The target was a helix-turn-helix domain-containing protein from Nocardioides.

Target sequence: MPADSFDPDVKEAARARLRARAEETRRKASPELTARQVAGLLGCPVSRVIDWAGSEALYAFASEEGLRFPEWQFPDGQRVPYLDLVLPSFGAATRHPYTVEGFLADVPHEELDDLTAVQWLIRGGHPEPVVQLAMSVARGF

Starting binder sequence: SAERVLEIIDEGFADHPKLRDFFRQTFLDYAALGRGGLKEFLFNGAFGNVQKRFPDLSPEARRKIRRVQRRIRRELRR

Co-folded model of the target and the binder:
Amino acid sequence: MPADSFDPDVKEAARARLRARAEETRRKASPELTARQVAGLLGCPVSRVIDWAGSEALYAFASEEGLRFPEWQFPDGQRVPYLDLVLPSFGAATRHPYTVEGFLADVPHEELDDLTAVQWLIRGGHPEPVVQLAMSVARGF
Amino acid sequence: SAERVLEIIDEGFADHPKLRDFFRQTFLDYAALGRGGLKEFLFNGAFGNVQKRFPDLSPEARRKIRRVQRRIRRELRR
């Protein structure tokens, strides 16, 4: 097995490539908004944004400077519906913001008529197929 | 096994060398980090990032990626 024969130089090169890929992904990811910015975007109080984060009606992750809300969930200034059903289906994968973004906002799915999950939901698509797809992401655990 | 995963990648992307090389190297990089690395491969390195690195993929290529990733996931499940 190649992993059993790797030397320290190969491992260090692997770490360097993975760090570079992670940084590239971060640069290409959706802008990350503060709760105040989301409140301004949606025209609602900050307390409502915080309540939605707590109930998983919005996706948020912690940073050193507080909660961050990726912009992919606000197409045309509107919330993506049914995130409170979809996000729990990711299980532990929700701890990985760029995996969540990739799966929901970037990748079209045949099960969703070749739309991304965000496109499908915004257009009135039923959340159940999206829930099933999110569960398939979680199955790797 | 690692050899079986590489065969899945090589076969699945025989007509798309850039995707083949991307998935091959990503798998080997995570495998070099041990068992924890393979979990990262399944969640961070292969599925979620490919659209950002290859924004011009045809629908056919995207379907192929999903098929290959499902086969790899099945192979790595223990």

All structures and binding effects described here were computed rather than measured, and may be mistaken.

## Aspartate at position 63

The predicted effect of aspartate in place of Arg63 was a large loss of binding. In the parent sequence, this arginine on the binder's fourth helix lay against the target's Glu110 and formed a salt bridge with it. The variant could not be placed reliably on the target. Reversing the charge probably turned an attraction into a repulsion.

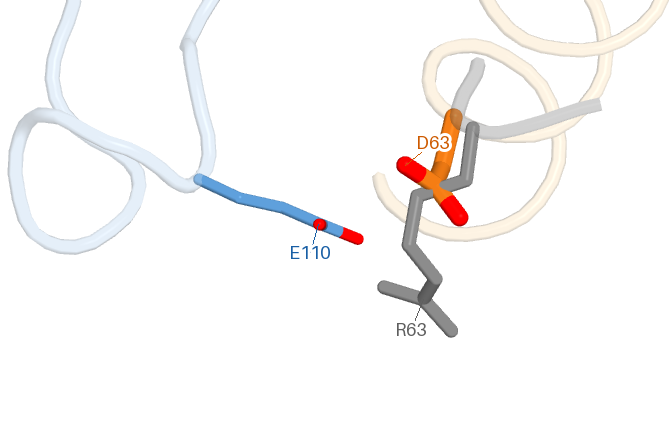
Aspartate in place of Arg63 near the target's Glu110, with the old side chain in gray, the new one in orange and the target in blue. Each close-up shows one of several predicted models, with close polar atoms joined by dashes; the text follows the consensus of the predictions, so the two can differ.

## Positions 25, 37 and 43

With aspartate in place of Gln25, serine in place of Gly37 and glutamate in place of Phe43, the binder was predicted to grip the target far less well. Gln25 had only grazed the target's Arg17 and Arg21, and Gly37 had made no lasting contact. Phe43, on the third helix, had rested against the target's Ala93, Val137, Gly140 and Phe141, with a backbone hydrogen bond to Thr99. A carboxylate may have suited that nonpolar patch poorly, but the variant's position was uncertain and no replacement could be singled out.

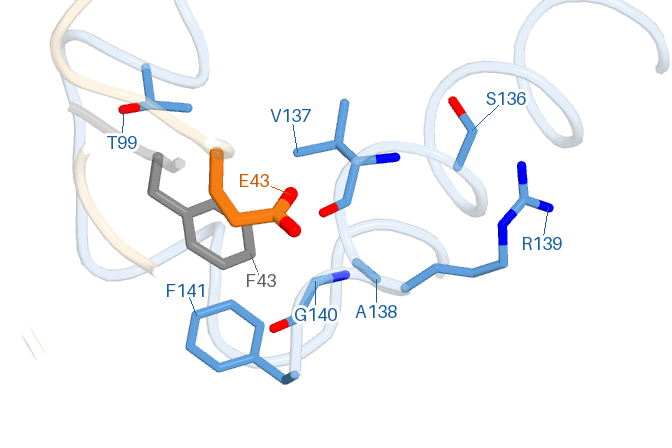
Glutamate in place of Phe43, overlaid on the parent's pose, with the target's Thr99 and Ser136 through Phe141.

## Histidine at position 66

With histidine in place of Arg66, the target was expected to be bound less well than by the parent sequence. Arg66, on the fourth helix, had formed a salt bridge with the target's Glu111. No dependable model of the new complex emerged, but histidine, being shorter and mostly uncharged at neutral pH, was unlikely to preserve that pairing.

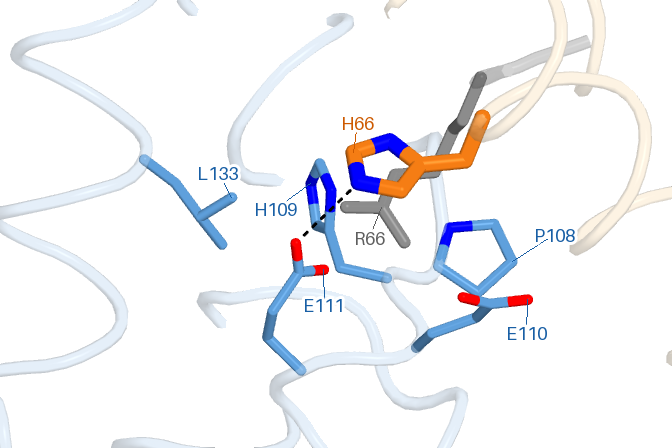
Histidine in place of Arg66, with the target's Pro108 through Glu111 and Leu133.

## Threonine at position 40

In predicted binding, the variant with threonine in place of Glu40 was impaired. Glu40, on the third helix, had only brushed the target's His96, and the variant's placement was unresolved. So slight a contact did not explain the loss, although threonine's branched side chain may have made the helix less stable.

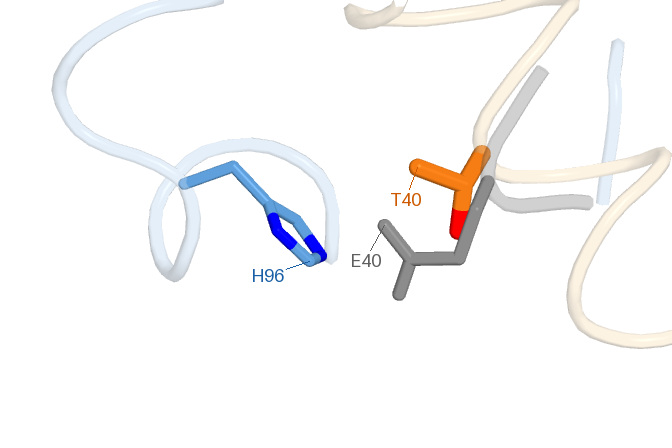
Threonine in place of Glu40, overlaid on the parent's pose, near the target's His96.

## Asparagine at position 63

Asparagine in place of Arg63 decreased the binder's computed affinity and left its orientation in doubt. A short, neutral amide could not reproduce the salt bridge to the target's Glu110. The loss was smaller than with aspartate, suggesting that removing the positive charge was costly and that adding a negative one cost more.

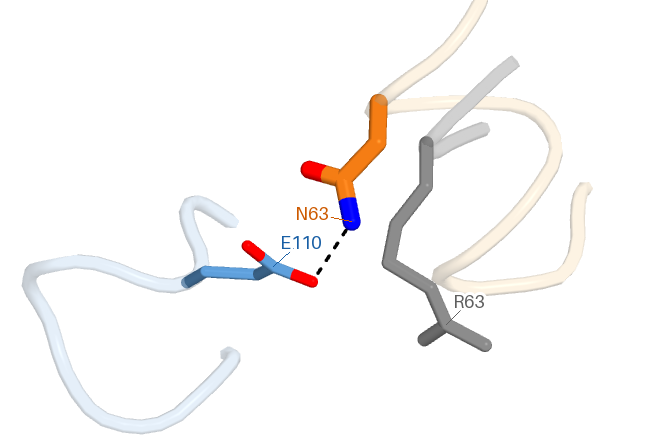
Asparagine in place of Arg63, near the target's Glu110.

## Glutamate at position 53

According to the prediction, the variant with glutamate in place of Arg53 bound about as well as the parent sequence, which was retained. Arg53, in a binder loop, had formed a salt bridge with the target's Glu24 but also sat near the like-charged Arg21. Glutamate made only a glancing contact with the target's Lys28. Losing an attraction and a repulsion together may have left the balance unchanged.

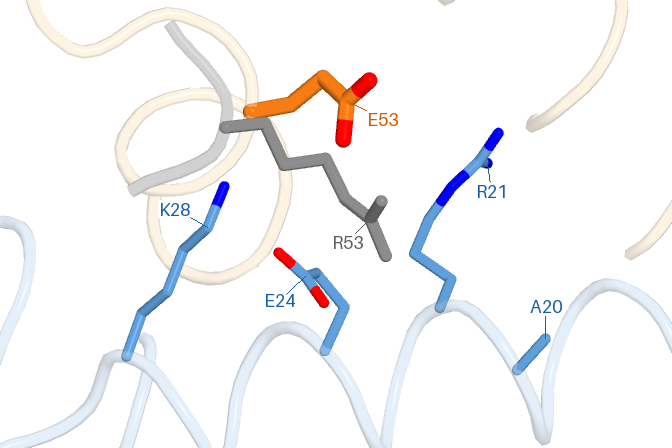
Glutamate in place of Arg53, with the target's Ala20, Arg21, Glu24 and Lys28.

## Positions 31, 40 and 44

The forecast for phenylalanine in place of Ala31, tyrosine in place of Glu40 and histidine in place of Asn44 was a large loss of binding. Ala31 had no regular partner on the target and Glu40 only a marginal one, whereas Asn44, on the third helix, had hydrogen-bonded to the target's His96 and Thr99. Disturbed hydrogen bonds or crowding by the new rings could have been responsible, but the variant yielded no trustworthy arrangement and the effects could not be separated.

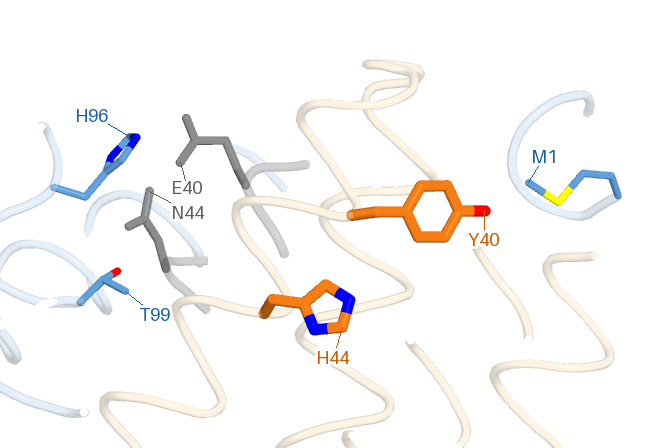
Histidine in place of Asn44 and tyrosine in place of Glu40, overlaid on the parent's pose, with the target's Met1, His96 and Thr99.

## Glutamine at position 30

With glutamine in place of Tyr30, the modelled grip on the target was much weaker. Tyr30, on the second helix, had lain against the target's Leu18. The variant had no well-defined position, but a flexible polar amide presumably covered the leucine less effectively than a broad aromatic ring.

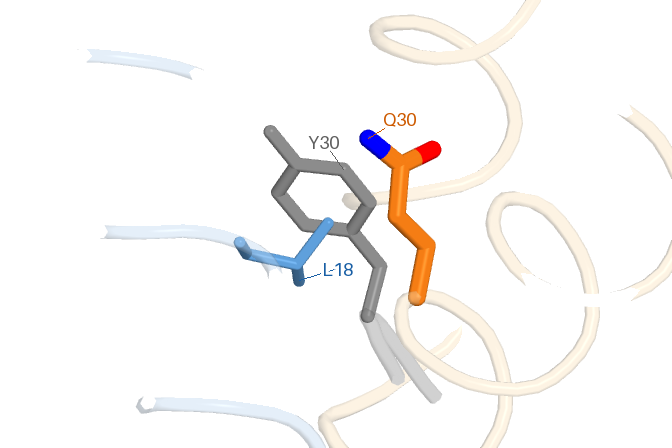
Glutamine in place of Tyr30, near the target's Leu18.

## Serine at position 30

With serine in place of Tyr30, the target was predicted to be held less tightly than by the parent sequence, and the arrangement was again uncertain. Serine offered a hydroxyl group but no ring to cover the target's Leu18. Both polar replacements thus pointed to a need for nonpolar surface, although the contacts did not explain why serine cost less than glutamine.

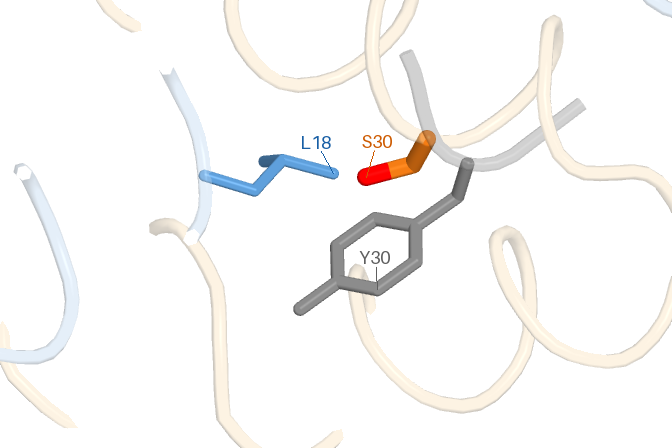
Serine in place of Tyr30, near the target's Leu18.

## Positions 22, 25 and 44

Predicted binding was impaired in the variant with asparagine in place of Phe22, serine in place of Gln25 and proline in place of Asn44. It removed the second-helix ring that had rested on the target's Arg21, shortened the side chain near Arg17, and gave up the amide at the His96 and Thr99 site. Proline also tends to disrupt helices. With no reliable complex to inspect, any of these could have contributed.

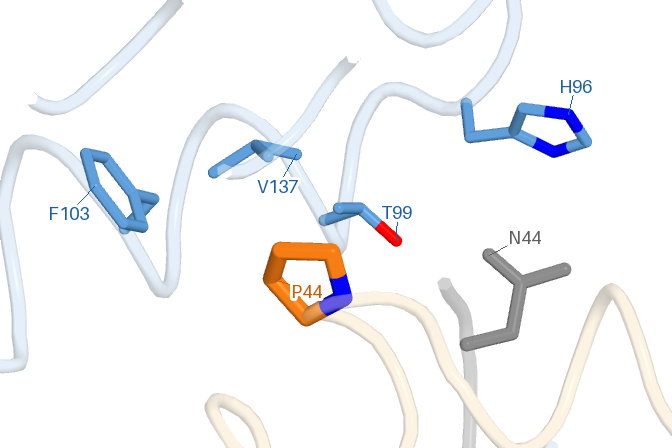
Proline in place of Asn44, overlaid on the parent's pose, with the target's His96, Thr99, Phe103 and Val137.

## Serine at position 46

Serine in place of Ala46 increased the binder's predicted affinity, and this variant became the parent sequence. Neither residue at this loop position touched the target consistently, but contacts shifted elsewhere. The binder's Phe43 gained the target's His96 and lost Gly140, Lys52 took over from Asn49 against the target's Thr25, and Arg73 reached the target's Phe141. The benefit therefore seemed indirect, perhaps arising from a change in the loop's shape.

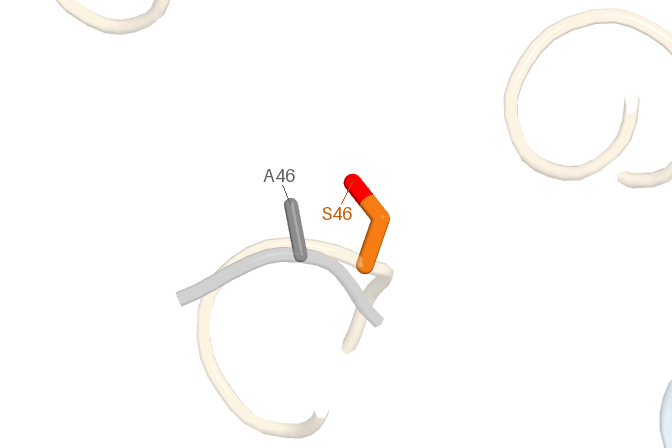
Serine in place of Ala46, with no target residue close enough to be drawn.

## Glutamate at position 25

According to the prediction, the variant with glutamate in place of Gln25 bound far worse than the parent sequence. Gln25, on the second helix, now lay against the target's Arg17, so a negative charge might have seemed suitable. Yet the variant could not be positioned with any certainty, and the contacts did not account for the loss. A nearby opposite charge was evidently no guarantee of a gain.

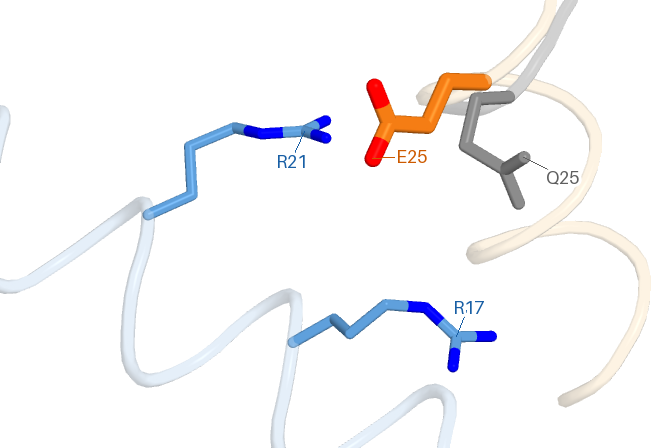
Glutamate in place of Gln25, near the target's Arg17 and Arg21.

## Methionine at position 33

The computed verdict on methionine in place of Leu33 was essentially no change, and leucine was kept. Leu33, on the second helix, had leaned on the target's Arg15, and methionine held that contact while also reaching Lys11. Either nonpolar side chain could apparently lie along the hydrocarbon stems of these basic residues, and the extra reach brought no clear benefit.

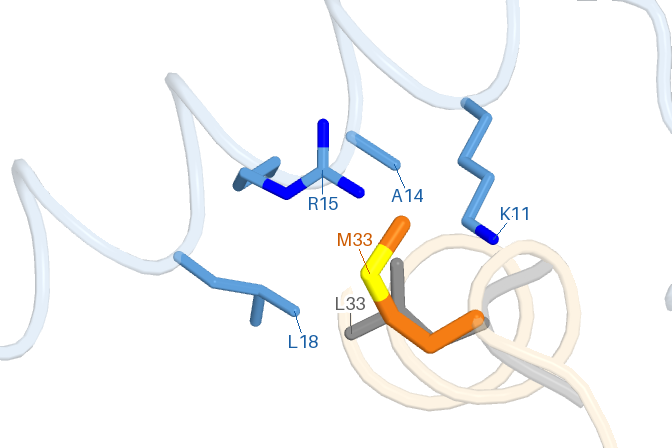
Methionine in place of Leu33, with the target's Lys11, Ala14, Arg15 and Leu18.

## Positions 30, 33 and 66

With isoleucine in place of Tyr30, histidine in place of Leu33 and leucine in place of Arg66, the binder's expected hold on the target was far weaker. The variant altered the contacts with the target's Leu18 and Arg15, removed the charge that had paired with Glu111, and gave no credible bound structure. The result agreed with the earlier losses at positions 30 and 66, but did not show whether isoleucine alone could have served.

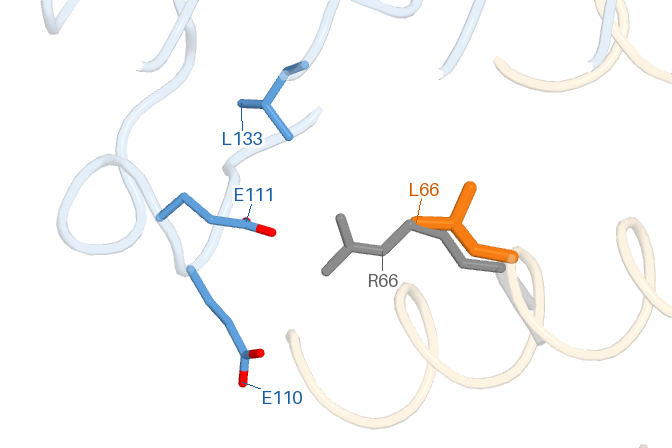
Leucine in place of Arg66, overlaid on the parent's pose, with the target's Glu110, Glu111 and Leu133.

## Tyrosine at position 53

With tyrosine in place of Arg53, the target was predicted to be bound better, and the replacement joined Ser46 in the parent sequence. Like the arginine, tyrosine lay against the target's Arg21 and Glu24 and hydrogen-bonded to the Arg21 backbone. It gave up the Glu24 salt bridge, but added contact with Lys28 and hydrogen bonds to the backbone and side chain of Thr25. Nearby, the binder's Asn49 regained Thr25, while Lys52 lost that contact and its backbone hydrogen bond to Lys28.

A neutral ring with a hydroxyl group probably suited this patch of mixed charge, covering it without repelling Arg21. Glutamate had also relieved the repulsion, but had added almost no contact.

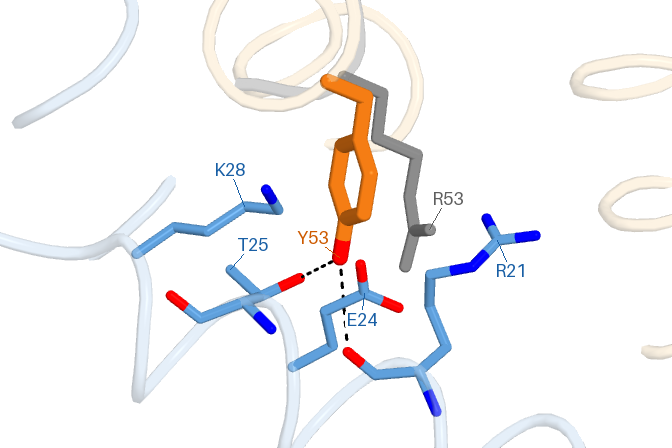
Tyrosine in place of Arg53, with the target's Arg21, Glu24, Thr25 and Lys28.

## Positions 2, 43 and 49

Predicted binding was improved in the variant with proline in place of Ala2, lysine in place of Phe43 and isoleucine in place of Asn49, and all three were carried forward. Ala2, on the first helix, had touched the target's Met1, whereas proline made no persistent contact. Lys43 lost the contact with the target's His96 but kept Phe141 and the backbone hydrogen bond to Thr99, so a ring was not essential there. Ile49, in the loop, lay against the target's Arg21 as well as Thr25, while the binder's Leu33 lost a contact with Leu18. The added nonpolar surface at position 49 may have helped, but no variant isolated it.

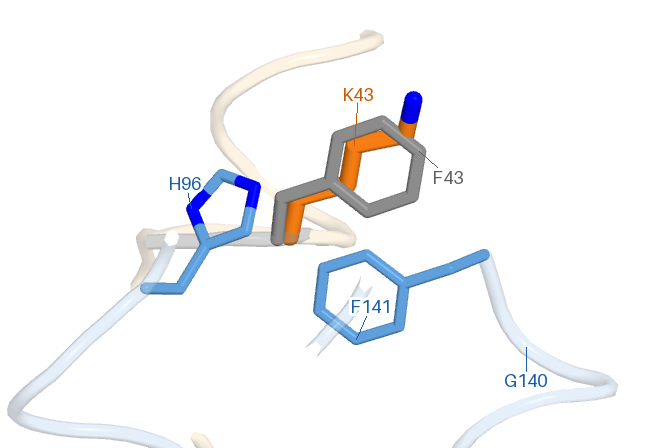
Lysine in place of Phe43, with the target's His96, Gly140 and Phe141.

## What the predictions favored

The best design combined Pro2, Lys43, Ser46, Ile49 and Tyr53. It was predicted to bind far better than the starting sequence, with a confidently modelled interface.

Final binder sequence: SPERVLEIIDEGFADHPKLRDFFRQTFLDYAALGRGGLKEFLKNGSFGIVQKYFPDLSPEARRKIRRVQRRIRRELRR

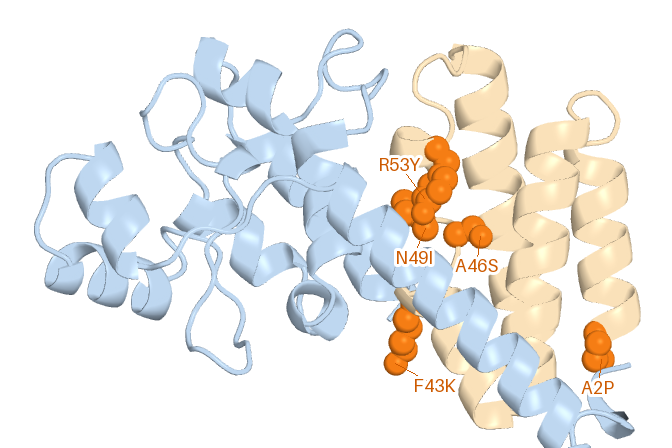
The whole final complex, with the target in pale blue, the binder in pale orange and the side chains that differ from the start as orange spheres.

Along the target's helical stretch from Lys11 to Lys28, the predictions favored broad side-chain contact: tyrosine at binder position 30 over Leu18, leucine or methionine at 33, and a hydrogen-bonding aromatic residue at 53. The binder's Phe22, Thr26 and Ile49 also met the target's Arg21, and Asp29 paired with Arg17, though none was tested alone.

Opposite the target's acidic residues, the predictions favored positive charge, most clearly arginine at 63 and 66 for Glu110 and Glu111. The binder's Lys52 paired with Glu101 and Asp106, and Arg62 with Asp114, but neither was varied. Near the target's His96, Thr99 and Phe141, the best design kept Asn44 and a long side chain at 43, and it appeared to benefit indirectly from serine at 46.

The predictions argued against removing either tested arginine on the fourth helix, and especially against an acid at 63. They also disfavored glutamine or serine at 30, threonine at 40 and, despite the target's neighboring arginines, glutamate at 25.